User: An 85-residue minibinder covers one face of a Type II toxin-antitoxin system HicB family antitoxin from Pseudomonadota. What does that face look like, and how does the starting design meet it?
Target sequence: MSRRFQVRSRDDNGRWLHEVFDATTGEAVFEPHPELSRCFDAAAMLESGLAVGEALELLAARPVSRKCGC
Starting design: QRRAAREEVARANIEAILELPGASARFKSLFESLLEDGARIVSFERVSPDELAVAMELLDDDTWNDRELLLRAADDGQIQLEQLA

Here is the predicted structure of the unmutated complex.
Amino acid sequence: MSRRFQVRSRDDNGRWLHEVFDATTGEAVFEPHPELSRCFDAAAMLESGLAVGEALELLAARPVSRKCGC
Amino acid sequence: QRRAAREEVARANIEAILELPGASARFKSLFESLLEDGARIVSFERVSPDELAVAMELLDDDTWNDRELLLRAADDGQIQLEQLA
């Protein structure tokens, strides 16, 4: 079973950067990010149907504890 | 905690990857970058000429997260990382 939002890494001059991409379009969702585990978390948020802006906040800022209202 | 001991074990795992037939310098380069970020490679297995299954621990806010990944070498020198179930 293929996930829609996945992570790929590229070598940027000896430093590896990671990006979340949409496998259905092949295009990156966010700018490359230096922390791999945050990229996996962002991809999981998108796969769960959360808004792009919420996943972007995870990537752009320090880790934040999120509470989901159920 | 002595960082040097963990780096020695992780470096030995990288050297073992280089000894595999068809090992890619690209996978090695990625692992060296991840090790600098505090990742720890637990084990790996060659799945196909361009695929490597890896068990690793990623550091996230002082918490180790176990992940099992399939790495696939792609065009343009990228590596796709798929989380295994």
């Amino acid at each position: 079973m293929s996930r829609r939002f996945q992570v790929r890494s590229r070598d940027d001059n000896g430093r590896w950067l990671h990006e979340v991409f949409d496998a259905t379009t092949g295009e990156a969702v966010f700018e490359p990010h230096p922390e791999l585990s945050r990229c996996f978390d962002a991809a999981a948020m998108l796969e769960s149907g959360l808004a792009v802006g919420e996943a972007l906040e995870l990537l752009a800022a320090r880790p934040v504890s999120r509470k989901c209202g159920c | 905690q002595r960082r040097a001991a963990r780096e020695e074990v992780a470096r030995a795992n990288i050297e073992a990857i280089l000894e595999l037939p068809g090992a890619s310098a690209r996978f090695k380069s990625l692992f060296e970058s991840l090790l600098e970020d505090g990742a720890r490679i637990v084990s790996f297995e060659r799945v196909s000429p361009d695929e490597l299954a890896v068990a690793m621990e990623l550091l996230d806010d002082d918490t180790w997260n176990d992940r099992e990944l399939l790495l696939r070498a792609a065009d343009d020198g990228q590596i796709q990382l798929e989380q295994l179930a």

Advisor: The covered face combines strands, a short helical stretch and nearby loops. Two target aromatics stand out, W16 on a strand and F40 on a helix, with greasy L36 and V7 close by and charged R8, R10, R38 and D41 among them. The binder lays helix 2 (R26, S29, L30, S33) on W16 and L34 on L36. Its strands bring L58, R67, L69, L81 and Q83 to F40, while I79 reaches W16. No laboratory data enter this discussion: the structures and the outcomes are all computed. Each design is compared with the parent sequence, meaning the best-ranked design so far.

User: Start with strand 3, where the binder's R67 packs on F40 and forms a salt bridge with D41. What if R67 goes to E, along with E to M at position 82, a strand 4 residue with no steady target contact?

Advisor: This design ranks level with the parent sequence, which stays as it is. E67 still packs on F40 but loses the salt bridge, as expected when a positive charge becomes negative near D41. M82 only grazes Q6. These contacts don't explain why the loss costs so little.

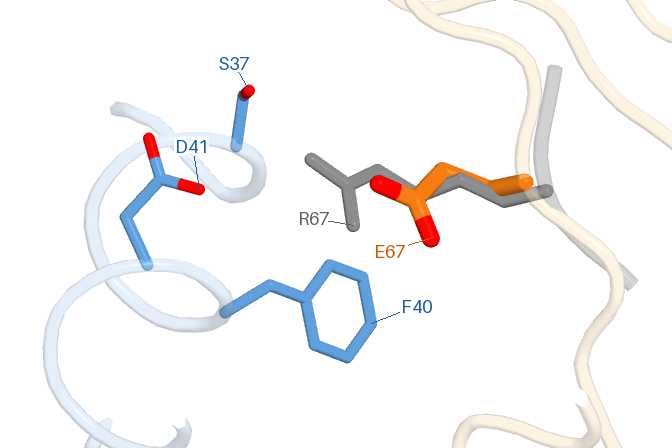
R67 to E, with the old side chain in gray, the new one in orange and target residues S37, F40 and D41 in blue. The close-ups each come from a single predicted structure, whose polar contacts are dashed; the text follows the consensus of the predictions, so the two can differ.

User: And R to Y at position 67 alone, giving up the same salt bridge for an aromatic ring?

Advisor: The swap is predicted to be advantageous, and Y67 enters the parent sequence. Y67 packs on F40 without any salt bridge to D41. Elsewhere, Q78 now packs on R8, Q80 on F21, and Q83 hydrogen-bonds to R3. A likely reason is that an aromatic side chain suits F40 better than a charged one does.

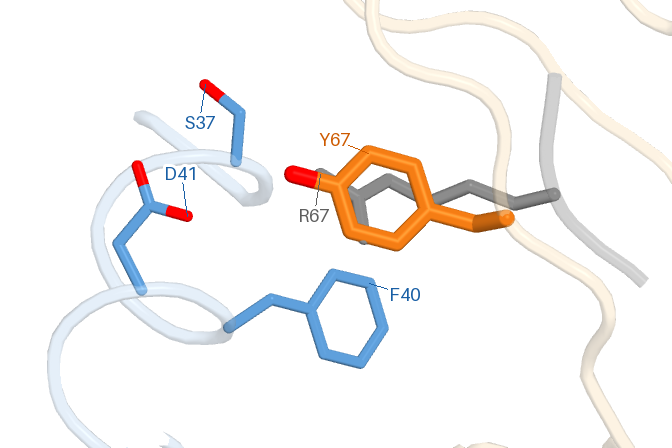
R67 to Y, shown with target residues S37, F40 and D41.

User: Next, two swaps: L to Y at position 59 on strand 2, where L59 only brushes S37, and Q to V at position 80 on strand 4, where Q80 packs on F21.

Advisor: Together they are predicted to bind more tightly, so Y59 and V80 are both carried forward. Y59 reaches the target's R66 and K67, and V80 keeps the packing on F21. A nonpolar side chain plausibly suits F21, but the two swaps came together and the gain can't be divided between them.

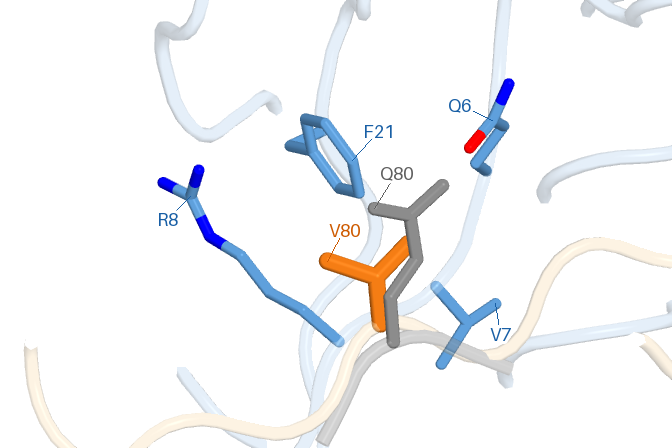
Q80 to V, shown with target residues Q6, V7, R8 and F21.

User: On helix 2, L30 packs on W16. What does L to R at position 30 do?

Advisor: It is predicted to be strongly damaging, ranking far below the parent sequence, which is kept. The model can't place R30 reliably, so there are no new contacts to read. The probable problem is a charged side chain replacing a greasy one against W16.

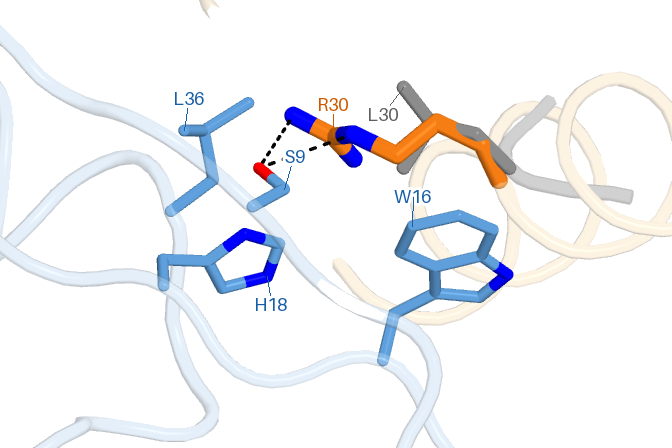
L30 to R, shown with target residues S9, W16, H18 and L36.

User: I79 on strand 4 also packs on W16, and its backbone pairs with the backbone of S9. What about I to S at position 79?

Advisor: The complex is predicted to be destabilized, and I79 stays. S79 keeps the backbone pairing but no longer packs on W16. L81 also loses S9, while R72 gains a hydrogen bond to Q6 and E82 trades its bond to S2 for one to the backbone of R3. The small, polar serine probably covers too little of the tryptophan.

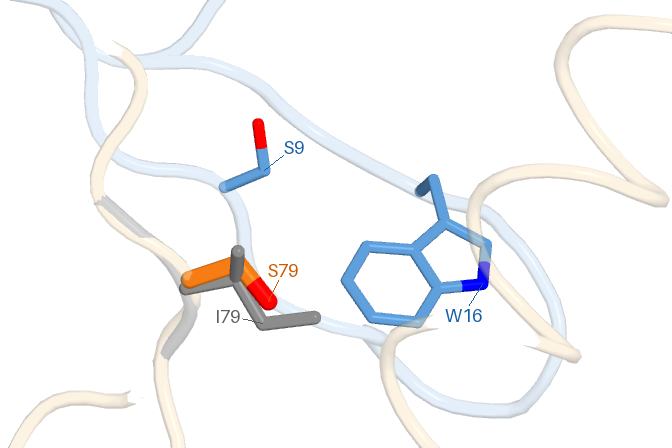
I79 to S, shown with target residues S9 and W16.

User: Now D to S at position 60, on strand 2, with L to V at position 81, on strand 4. D60 has a salt bridge with R38, though it sits near the like-charged D41. L81 pairs with V7 through the backbone and packs on V7, R8, S9 and F40.

Advisor: The pair ranks lower, so neither swap is kept. S60 merely skims E35 and S37, with the salt bridge gone. V81 holds the backbone pairing and its packing on V7 and F40, but loses R8 and S9. Lost charge pairing and a smaller greasy side chain could each contribute; this design can't say which matters more.

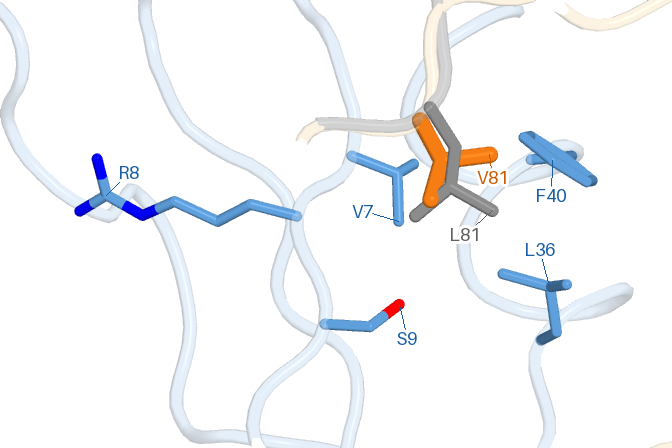
L81 to V, shown with target residues V7, R8, S9, L36 and F40.

User: Try L to Y at position 69, where L69 packs on F40 from strand 3, with E to L at position 82, where E82 now hydrogen-bonds to S2 and packs on Q6.

Advisor: That combination is predicted to bind much more weakly, and the parent sequence stands. Y69 still packs on F40, and L82 packs on R3 and Q6 without the bond to S2. Around them, L58 loses L36, Y67 loses F40 and L81 loses S9. The bulkier tyrosine may disturb its neighbors, but the swap at position 82 can't be excluded as a cause.

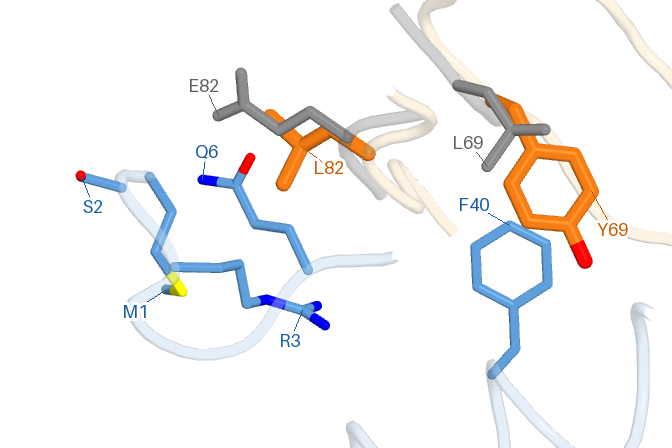
E82 to L and L69 to Y, shown with target residues M1, S2, R3, Q6 and F40.

User: What about two helix 2 swaps, S to I at position 29 and D to E at position 37? S29 hydrogen-bonds to W16 and packs on it; D37 packs on the target's R66.

Advisor: This design ranks lower, and both original residues remain. I29 still packs on W16 but can't replace serine's hydrogen bond with its nonpolar side chain. E37 has no steady target contact, even though its charge is unchanged. Either loss could be responsible.

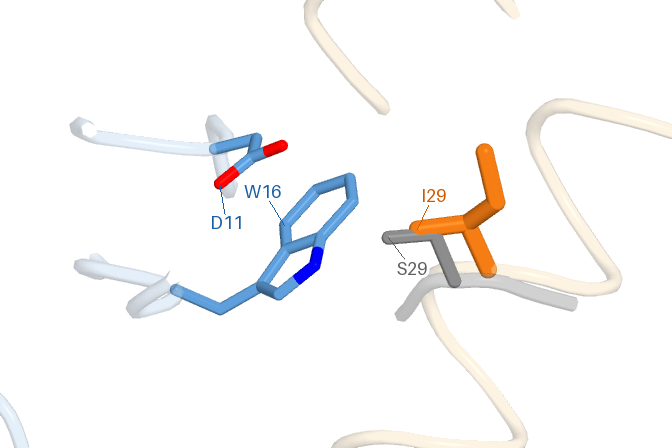
S29 to I, shown with target residues D11 and W16.

User: Consider A to M at position 74 on strand 3, which has no steady target contact, and A to N at position 85, in the loop at the chain's end, which lightly touches R3.

Advisor: The pair is predicted to stabilize the complex, so M74 and N85 join the parent sequence. Yet M74 still doesn't reach the target, N85 touches R3 as lightly as before, and E82 loses its hydrogen bond to S2. The contacts don't explain the gain.

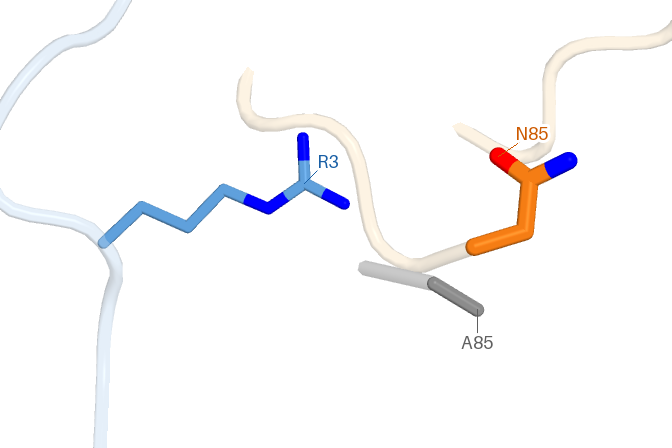
A85 to N, shown with target residue R3.

User: Back to position 79, still packed on W16 and paired with S9: I to K there, plus E to D at position 7 on helix 1, which has no steady target contact.

Advisor: Predicted binding drops sharply, and the parent sequence is unchanged. Neither new residue has a dependable modelled position, so new contacts can't be described. Putting a charge where isoleucine met W16 is the likelier cause, though the design doesn't isolate it.

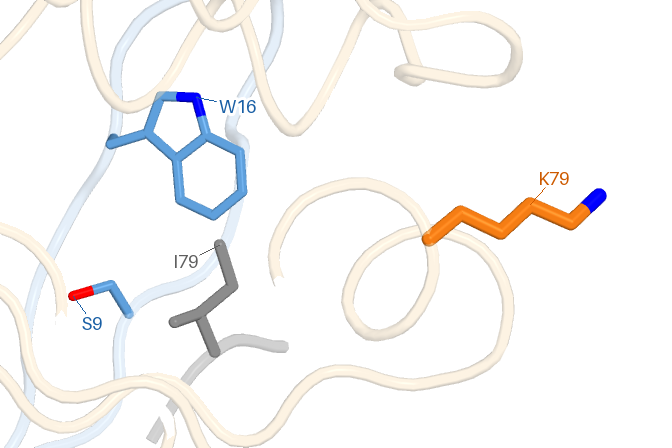
I79 to K, laid onto the earlier design's pose, with target residues S9 and W16.

User: The binder's own R3, on helix 1, lightly touches G69 and C70. Does R to H at position 3 change anything?

Advisor: The swap is predicted to be tolerated, with no real change in rank, so R3 stays. H3 has no steady target contact. The original touch was slight, which probably explains why losing it matters little.

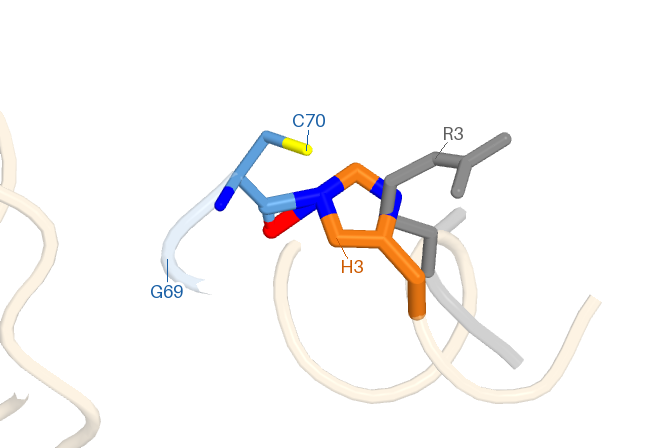
R3 to H, shown with target residues G69 and C70.

User: On strand 4, take L to I at position 81 and Q to L at position 83. L81 has its backbone pairing with V7 and packs on V7, R8, S9 and F40; Q83 hydrogen-bonds to R3 and packs on R3 and F40.

Advisor: Together they are predicted to weaken binding, and the parent sequence keeps L81 and Q83. I81 retains the pairing and its packing on F40, picks up L36, but loses V7's side-by-side packing along with R8 and S9. L83 still packs on R3 and F40, but its nonpolar side chain can't make the hydrogen bond. The separate costs are unknown.

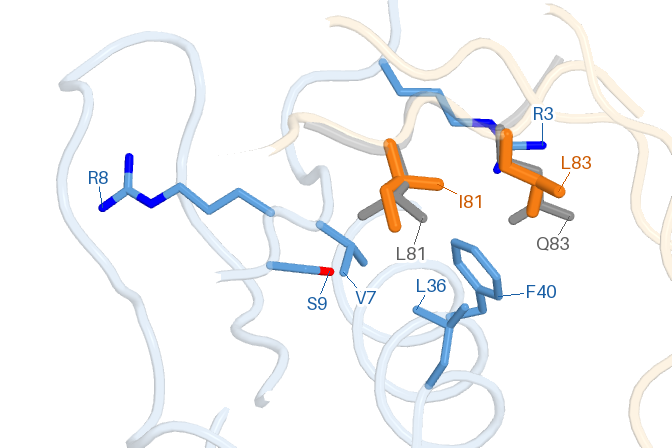
L81 to I and Q83 to L, shown with target residues R3, V7, R8, S9, L36 and F40.

User: How about L to T at position 58, where L58 packs on L36, S37 and F40 from strand 2, together with I to V at position 79?

Advisor: The design ranks lower, so neither swap advances. T58 barely meets S37, whereas V79 keeps both the S9 pairing and the W16 packing. L81 also loses S9. That points toward position 58, where a smaller, more polar side chain gives up greasy contact, but the swaps weren't separated.

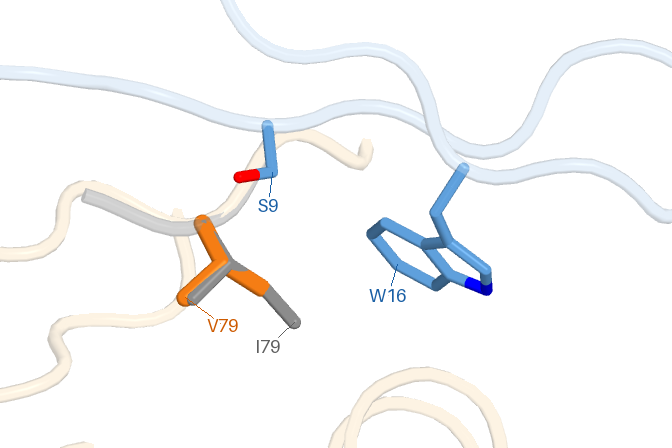
I79 to V, shown with target residues S9 and W16.

User: I14, on helix 1, has no steady target contact. What does I to L at position 14 do?

Advisor: It ranks about even with the parent sequence, which keeps I14. L14 doesn't contact the target either. Swapping one greasy residue for another of similar size, away from the interface, would be expected to change little.

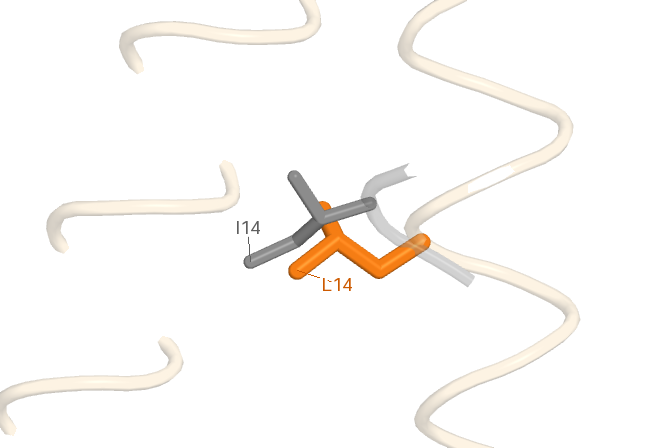
I14 to L, with no target residue close enough to be drawn.

User: Return to S29, which bonds to W16 through both backbone and side chain and packs on it. What if it goes from S to R, with D to E at position 66, a strand 3 residue without steady target contact?

Advisor: The pair is predicted to be tolerated, neither better nor worse overall, and isn't carried forward. R29 gives up the W16 contacts for a salt bridge with D11, a natural match of opposite charges that may offset the loss. E66 stays clear of the target. Y67 gains a hydrogen bond to D41, while Q78 loses its bond to R8 and Q83 its packing on F40.

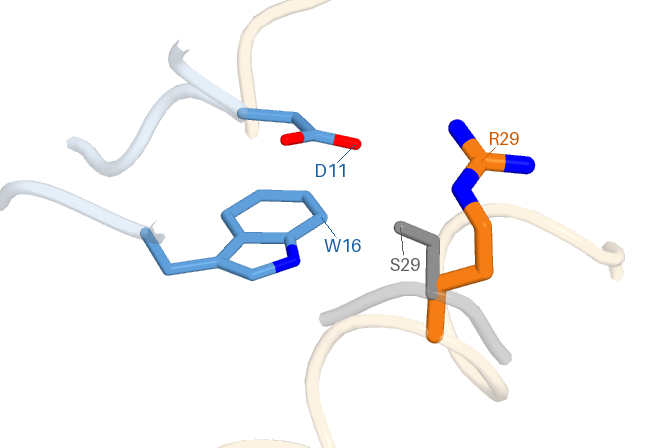
S29 to R, shown with target residues D11 and W16.

User: Position 30 again, this time L to Y, with L to A at position 69. L30 packs on W16, L69 on F40.

Advisor: The rank is essentially unchanged, so L30 and L69 remain. Y30 packs on S9, W16 and H18 and hydrogen-bonds to S9; A69 still packs on F40. Y67 adds contacts with S37 and D41, but R26 and S29 lose their packing on W16, and L34 loses L36. Gains and losses may cancel: an aromatic residue can meet W16, but here neighboring contacts go.

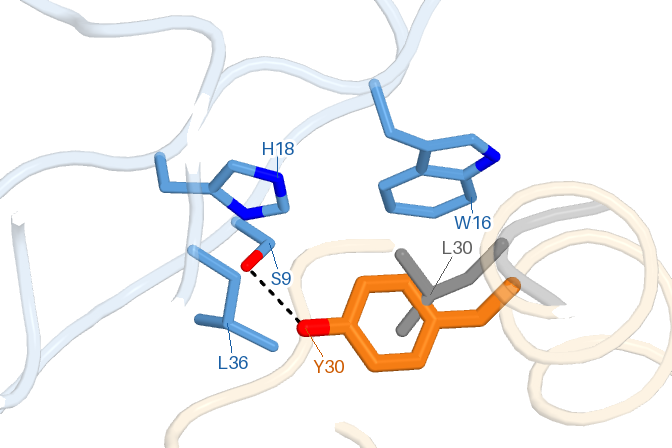
L30 to Y, shown with target residues S9, W16, H18 and L36.

User: And L to A at position 58, with Q to L at position 83? L58 packs on L36, S37 and F40; Q83 packs on R3 and F40 and hydrogen-bonds to R3.

Advisor: This pair is predicted to destabilize the complex, leaving the parent sequence as it was. A58 loses all steady target contact, and L83 keeps its packing but not the hydrogen bond. D60 gains S37 and L81 gains L36, apparently without making up the difference. Alanine is probably too small to fill leucine's place, though the swap at 83 may add to the cost.

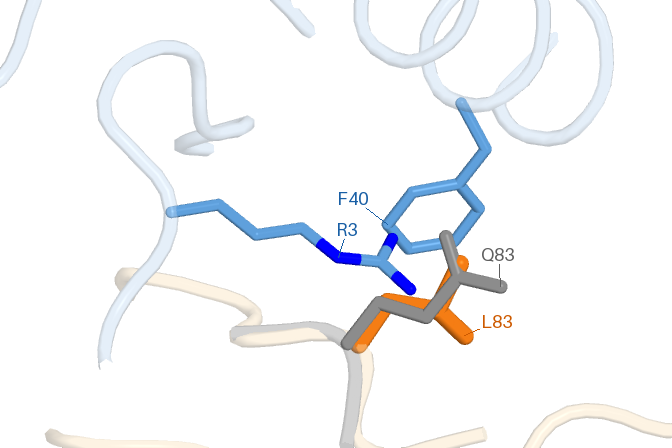
Q83 to L, shown with target residues R3 and F40.

User: Which design ranks highest overall, and what does this target want from a binder?

Advisor: The best design carries R67 to Y, L59 to Y, Q80 to V, A74 to M and A85 to N, and it ranks far higher than the starting design.
Final design: QRRAAREEVARANIEAILELPGASARFKSLFESLLEDGARIVSFERVSPDELAVAMELYDDDTWNDYELLLRAMDDGQIVLEQLN

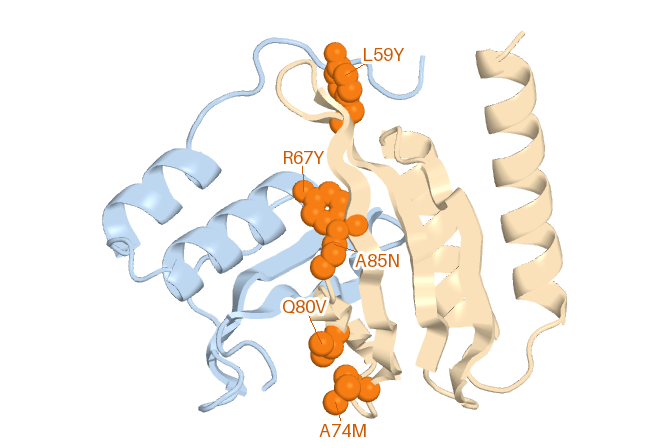
The whole final complex, with the target in pale blue, the binder in pale orange and the side chains that differ from the start as orange spheres.

User: Which positions carry that interface, and what should a designer avoid?

Advisor: The predictions favor greasy or aromatic cover over W16 and F40. For W16, position 30 wants leucine, with tyrosine tolerated in a paired design; arginine is strongly disfavored. Position 79 wants a branched greasy residue: serine loses the packing, and lysine fared badly in a pair. S29 adds hydrogen bonds, and arginine seems acceptable there, perhaps through D11.

Around F40, tyrosine is favored at 67, and leucine at 58 appears worth keeping, since both smaller replacements came in weaker pairs. L81 also looks best left alone, as valine and isoleucine each arrived in lower-ranked pairs. At 69, leucine or a smaller residue seems safer than tyrosine, though neither swap there was tested alone.

Toward the edges, valine at 80 suits F21, D60 offers R38 an opposite charge, and Q83 can bond to R3; the evidence for each comes from paired swaps. Avoid placing charge against W16 or trimming the greasy contacts. Positions away from the target still deserve attention, because the gain with M74 and N85 has no explanation in the contacts.